# Mutations in a minibinder against ribosome hibernation promotion factor

The target is ribosome hibernation promotion factor from Spirochaetota.

Target sequence: MTVRGIRYNPSDETREFLDKKLQKLQFAEGYLHDLDIVMTRETEGQGFHLDAKLHFSWGTIKMVSYDCYELYEGIELLTDKIEATARKEKSKIKEH

Starting binder: SAEEAAEDAALEGLANQNYSDAMFRLIETLIDRADADGFDALSKKQRRILVRAYMMFYPEQVAKYKKINPDYPAGKLSPEARVKLEAIINKASQ

Predicted structure:
Amino acid sequence: MTVRGIRYNPSDETREFLDKKLQKLQFAEGYLHDLDIVMTRETEGQGFHLDAKLHFSWGTIKMVSYDCYELYEGIELLTDKIEATARKEKSKIKEH
Amino acid sequence: SAEEAAEDAALEGLANQNYSDAMFRLIETLIDRADADGFDALSKKQRRILVRAYMMFYPEQVAKYKKINPDYPAGKLSPEARVKLEAIINKASQ
């Protein structure tokens, strides 16, 4: 997993919060091969755009994003979206 | 507008692996513009396109993912464009 900021340097506290919220992804440890996150601070400190890239063991890549004003709220909602996406992609493979 | 539709299609294509030649031409156009005029000269949506393109084509990630997916589209973006994109994003991260 990688975490990177654009116009923003994620603090150790921010990284720890993200890691804590990502614990809900334990169900996907066997097939979510990699997860990359970019946190972009918008111009003049008007909030953040969060991007996540999910790479599954069968080769599929999915990207999700979330816009937020409050970073920690945005991280929580982004991680919910990551979880939902991982469940959806796993369900597609199972049906084949 | 046609421009906004193309930009929306690029964001979706990058997010879902729905690649097209038009998408890569747009990405290379935006890279050249950011190289010439700076990352912040791009619109908000255009900057998001470049960040997603960066996330797809970062060299360490490309090498890792090609082991799993040989069709990973690293070669669709020219080597010169990838170097410029990395430099643009690294500068914006400072």

All structures and binding outcomes here are computed predictions, not measurements.

## Around target Asp51 and His49

The first candidate changes the binder by Leu14 to Phe and Arg52 to Glu, and binding is predicted to be impaired. Position 14 only grazes target Met63 either way. Arg52, in helix 3, forms a salt bridge with target Asp51, hydrogen-bonds to Ser65 and packs against Met63. Glu instead sets a negative charge beside Asp51, the likelier cause. The starting binder remains the template.

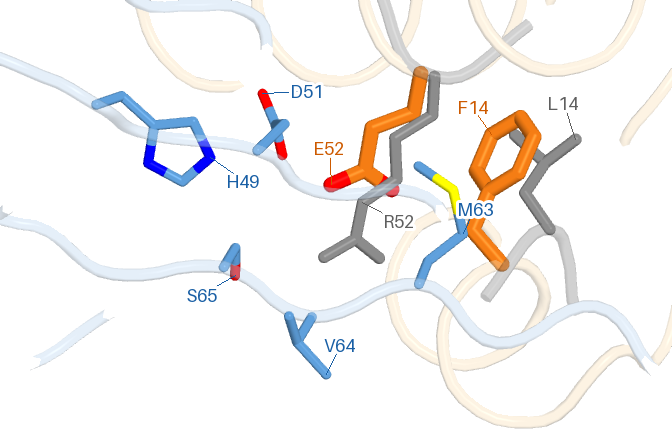
Arg52 to Glu and Leu14 to Phe near target Asp51, Met63 and Ser65, with old side chains gray, new ones orange and target residues blue. Throughout, dashed lines are the polar contacts of just the one model drawn; the text counts only contacts that most of the models share.

Gln17 to Gly with Arg48 to Asn is predicted to make the binder more potent, and this candidate becomes the template. Loop residue 17 gives up its hydrogen bond and packing with target Ile61. Asn48 still rests on target His49 but lacks the salt bridges to Glu42 and Asp67, although binder Lys44 now pairs with Asp67. These contacts, mostly losses, do not explain the gain.

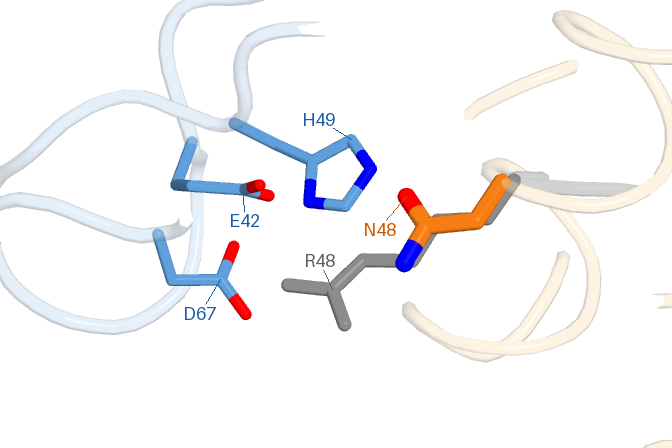
Arg48 to Asn beside target Glu42, His49 and Asp67.

## The Arg4–Arg7 segment and the central sheet

Leu14 to Gln with Ser93 to Lys is likely detrimental to predicted binding and is dropped. Position 14 stays peripheral. Ser93, in helix 5, hydrogen-bonds to target Arg4 and the Gly5 backbone, whereas Lys makes little contact, and binder Asn90 also loses its bond to Arg4. A long cation probably fits poorly between target Arg4 and Arg7.

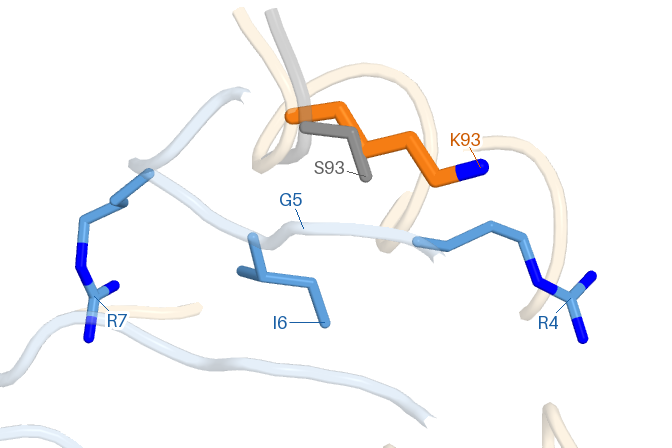
Ser93 to Lys along target Arg4 to Arg7.

For Met55 to Trp with Ser93 to Thr, predicted binding is sharply down, and the template stands. No reliable bound arrangement emerges, so the new contacts are unknown. Met55 of helix 3 lies across target Asp36, Val38, Asp51, Ala52 and Lys53. A bulky, rigid indole may not fit there, though Thr93 could contribute.

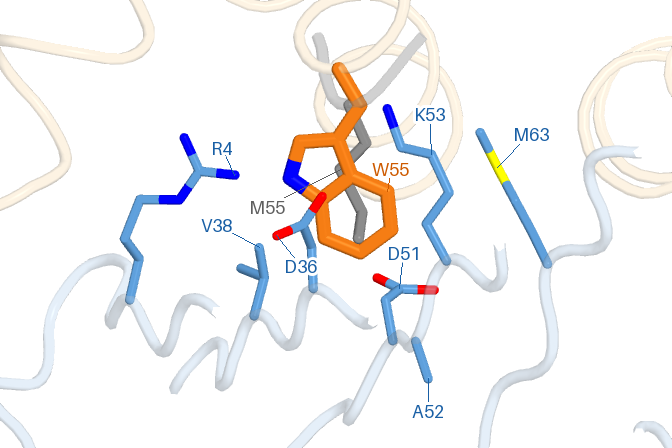
Met55 to Trp with target Asp36, Val38, Asp51, Ala52 and Lys53.

The computed effect of Ala2 to Pro with Asn90 to Asp is neutral, and neither is retained. Position 2 has no lasting contact with the target. In helix 5, Asp90 turns a hydrogen bond with target Arg4 into a salt bridge, perhaps gaining little because water competes for both charges.

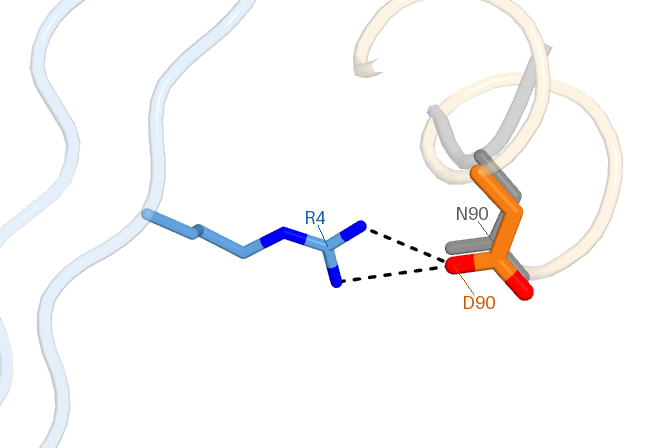
Asn90 to Asp beside target Arg4.

Arg47 to Glu with Tyr54 to Gln, both in helix 3, leaves predicted binding about as it was, so the template is unchanged. Glu47 replaces repulsion from target Arg7 with a salt bridge, but forfeits those to target Glu42 and Glu44. Gln54 loses the tyrosine's hydrogen bond and packing with target Arg4. Gains and losses may cancel.

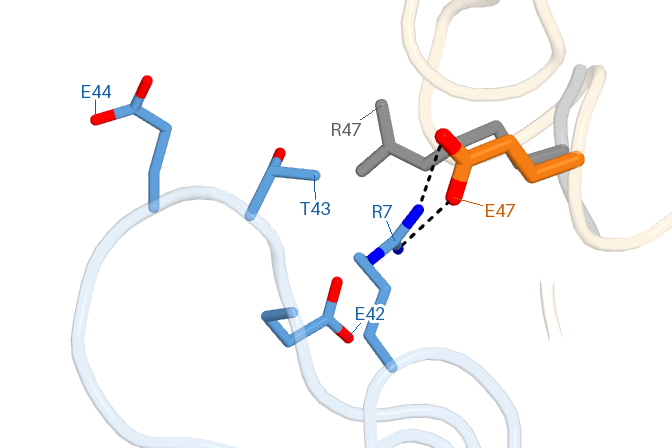
Arg47 to Glu among target Arg7, Glu42 and Glu44.

The next candidate carries Met55 to Gly and Tyr65 to Phe. A large impairment is predicted, and it is discarded. The complex cannot be modelled with confidence. Tyr65, in helix 4, packs against target Lys53, His55 and Ile61, which Phe could plausibly still do. Gly55 is the stronger suspect, since it removes a central side chain and tends to destabilize helices.

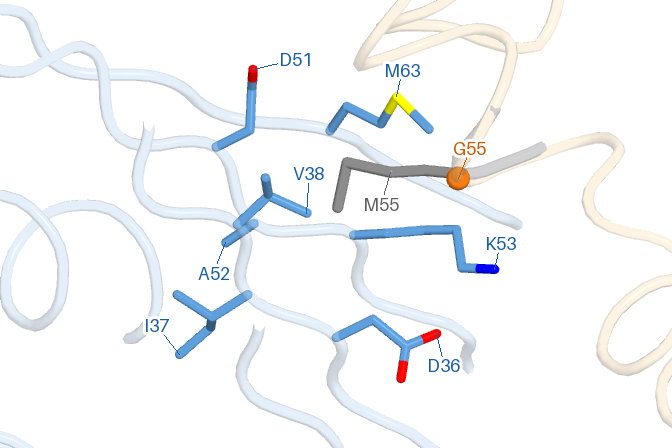
Met55 to Gly with target Asp36, Val38, Asp51 and Lys53.

## The flanks of the sheet and the Glu42 loop

Asp40 to Leu with Tyr65 to His is expected to leave the binder about equally potent and is not adopted. Loop residue 40 trades a salt bridge with target Arg7 for packing against it. His65 keeps a ring against target His55 and Ile61 and hydrogen-bonds to Lys53. Each mutation seems to exchange one workable contact for another.

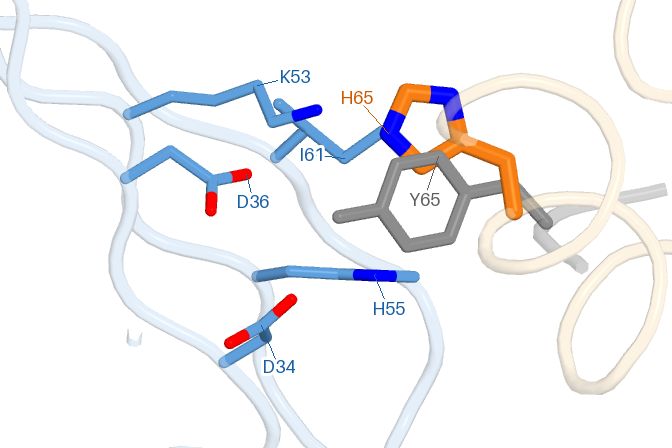
Tyr65 to His near target Lys53, His55 and Ile61.

Lys44 to Asn with Val51 to Leu is likely harmful to predicted binding, and the template is kept. Asn44 loses the salt bridge to target Asp67 and most contact with Glu42. Val51 sits against target Ile6 and Val38, while Leu reaches Thr40 instead. Binder Arg52 also loses its bridge to target Asp51, suggesting that the longer side chain unsettles helix 3.

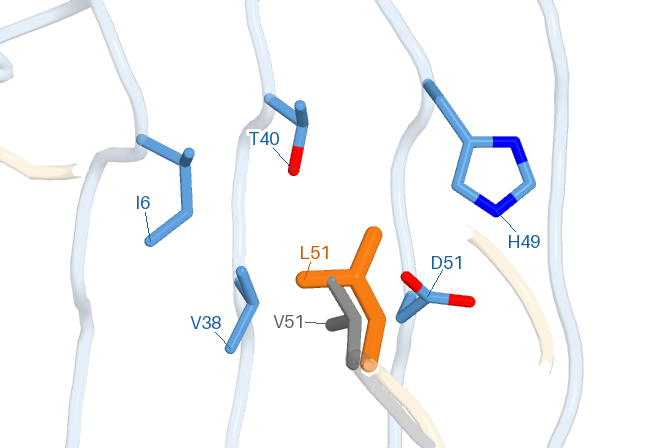
Val51 to Leu near target Ile6, Val38 and Thr40.

For Asn48 to His with Ile89 to Val, predicted binding is essentially flat, and both are set aside. His48 keeps the packing on target His49 and adds a hydrogen bond to Glu42, while binder Lys44 loses its bridge to target Asp67. The smaller Val89 still reaches target Ile6.

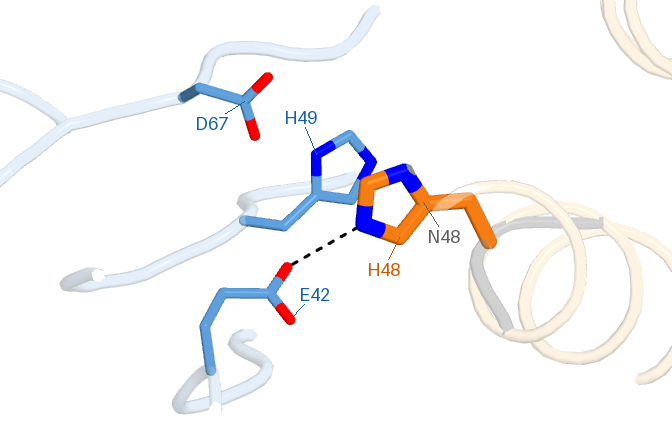
Asn48 to His beside target Glu42, His49 and Asp67.

Asn48 to Arg with Tyr58 to Ser has a favorable computed effect, giving a new template. The restored Arg48 bridges target Glu42 and Asp67, taking over the latter from binder Lys44, and packs against His49. Loop residue 58 has no persistent target contact in either form. A cation suits this acidic patch, but an earlier candidate improved while losing Arg48, so Ser58 may contribute indirectly.

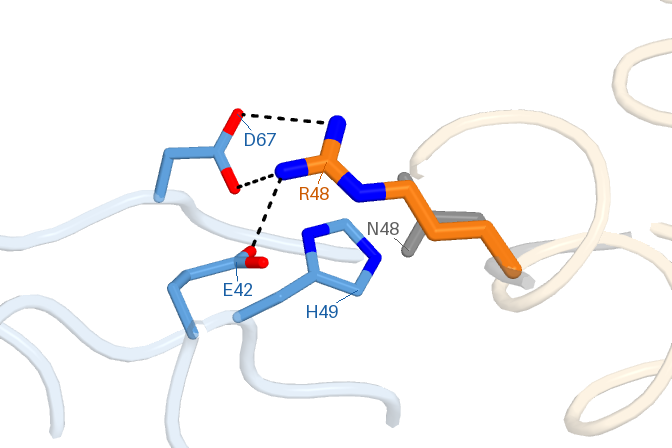
Asn48 to Arg with target Glu42, His49 and Asp67.

## Helices 1 and 3

Ala15 to Ile with Arg52 to Glu reduces predicted binding and is rejected. Ala15, in helix 1, packs against target Met63 and shares a backbone hydrogen bond with it. The branched Ile loses both. Glu52 again puts like charges together at target Asp51. Both Glu52 candidates also lose the bond from binder Asn16 to target Lys62, so the charge reversal may disturb helix 1 too.

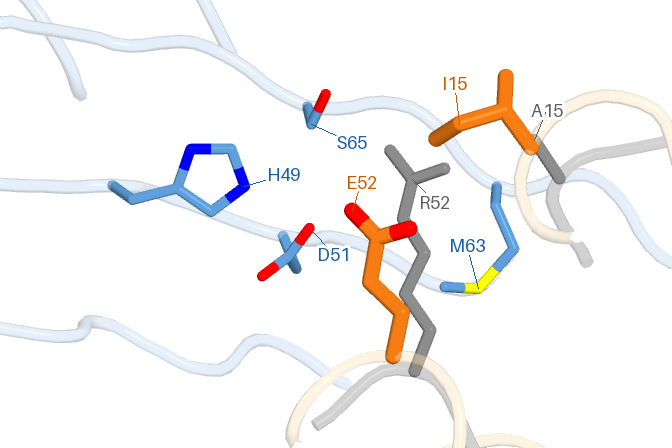
Arg52 to Glu and Ala15 to Ile near target Asp51, Met63 and Ser65.

The binder is next changed by Asn16 to Tyr and Lys44 to Phe. Predicted binding is greatly impaired, and the template stays. Tyr16 loses the hydrogen bond to target Lys62, and binder Ala15 stops packing against target Met63. Phe44 still touches target Glu42 but brings no charge to this acidic loop, and binder Arg48 loses its bridge to that glutamate. Weakening two separate sites may account for the size of the drop.

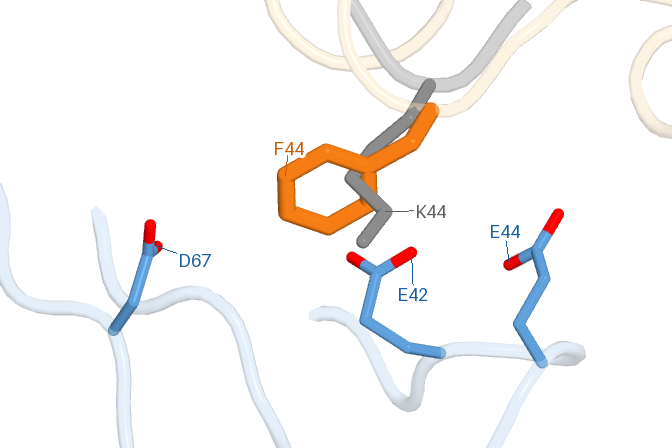
Lys44 to Phe near target Glu42, Glu44 and Asp67.

Arg48 to Tyr with Tyr54 to Phe is expected to leave potency roughly equal and is not carried forward. Tyr48 replaces two salt bridges with a hydrogen bond to target Glu42 and stays against His49. Phe54 packs on target Arg4 without the hydroxyl's hydrogen bond. The preserved packing appears sufficient.

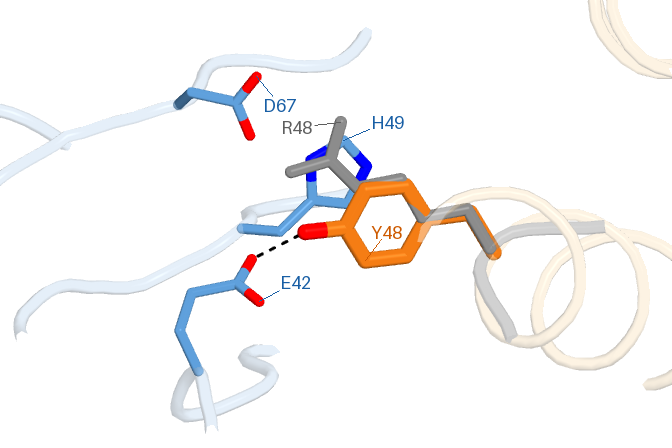
Arg48 to Tyr beside target Glu42, His49 and Asp67.

## Around target Ile6 and Arg7

Phe39 to Tyr with Ala92 to Glu is likely beneficial for predicted binding, and both enter the template. Loop residue 39 goes from brushing target Ile6 to packing against Arg7. Glu92, in helix 5, keeps the backbone hydrogen bond to that arginine and adds a salt bridge. An aromatic ring and a carboxylate both complement arginine, but their shares cannot be separated.

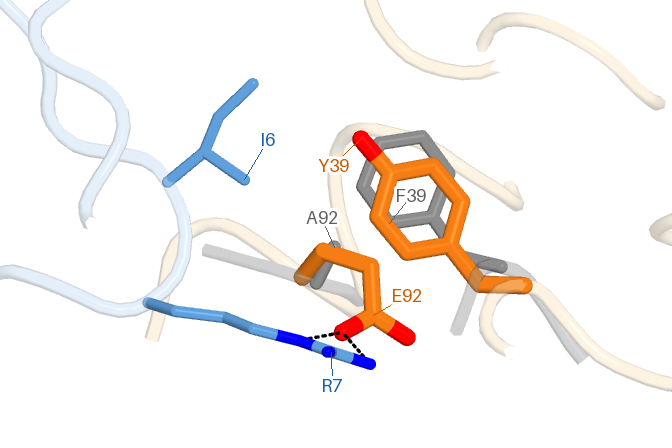
Ala92 to Glu and Phe39 to Tyr beside target Ile6 and Arg7.

For Glu92 to Val with Ser93 to Ile, predicted binding is about level, and the template is retained. Val92 loses the salt bridge but keeps the backbone bond and packs against target Ile6 and Arg7. Ile93 exchanges its hydrogen bonds for packing on target Arg4, Ile6 and Val38, and binder Gln94 gains a backbone bond to target Gly5. Unlike Lys93, Ile93 supplies nonpolar contact that may offset the lost bonds.

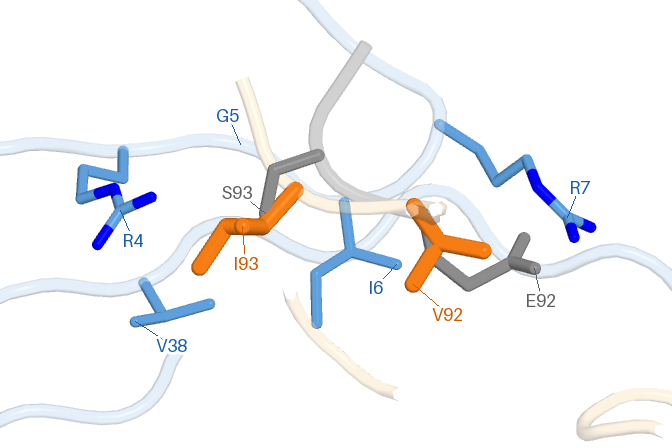
Ser93 to Ile and Glu92 to Val with target Arg4 to Arg7 and Val38.

## The complete interface

The best design carries Gln17 to Gly, Phe39 to Tyr, Tyr58 to Ser and Ala92 to Glu. It is predicted to bind far better than the starting binder, with a confidently modelled interface.

Final binder: SAEEAAEDAALEGLANGNYSDAMFRLIETLIDRADADGYDALSKKQRRILVRAYMMFSPEQVAKYKKINPDYPAGKLSPEARVKLEAIINKESQ

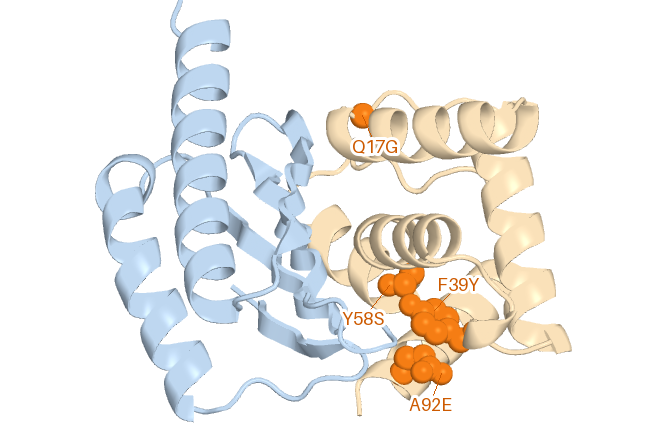
The final complex, with the target pale blue, the binder pale orange and side chains that differ from the start as orange spheres.

Because the mutations come in pairs, preferences at single positions are inferences. The predictions favor a helix 3 core of compact Val51 against target Ile6 and Val38, flexible Met55 across the sheet, and cationic Arg52 opposite target Asp51. In helix 1, they favor small Ala15 at target Met63 and hydrogen-bonding Asn16 at target Lys62.

Near target Glu42, Lys44 is preferred, while position 48 accepts Arg, Asn, His or Tyr, all of which pack on target His49. Position 65 takes Tyr or His against target His55. Target Arg7 is well matched by binder Tyr39 and Glu92, and positions 92 and 93 also accept a branched hydrophobic pair that keeps the backbone bond.

The predictions argue against Gly or Trp at binder position 55, Glu at 52, Leu at 51 and Lys at 93. They also disfavor bulky residues at 15 and 16, and Asn or Phe at 44.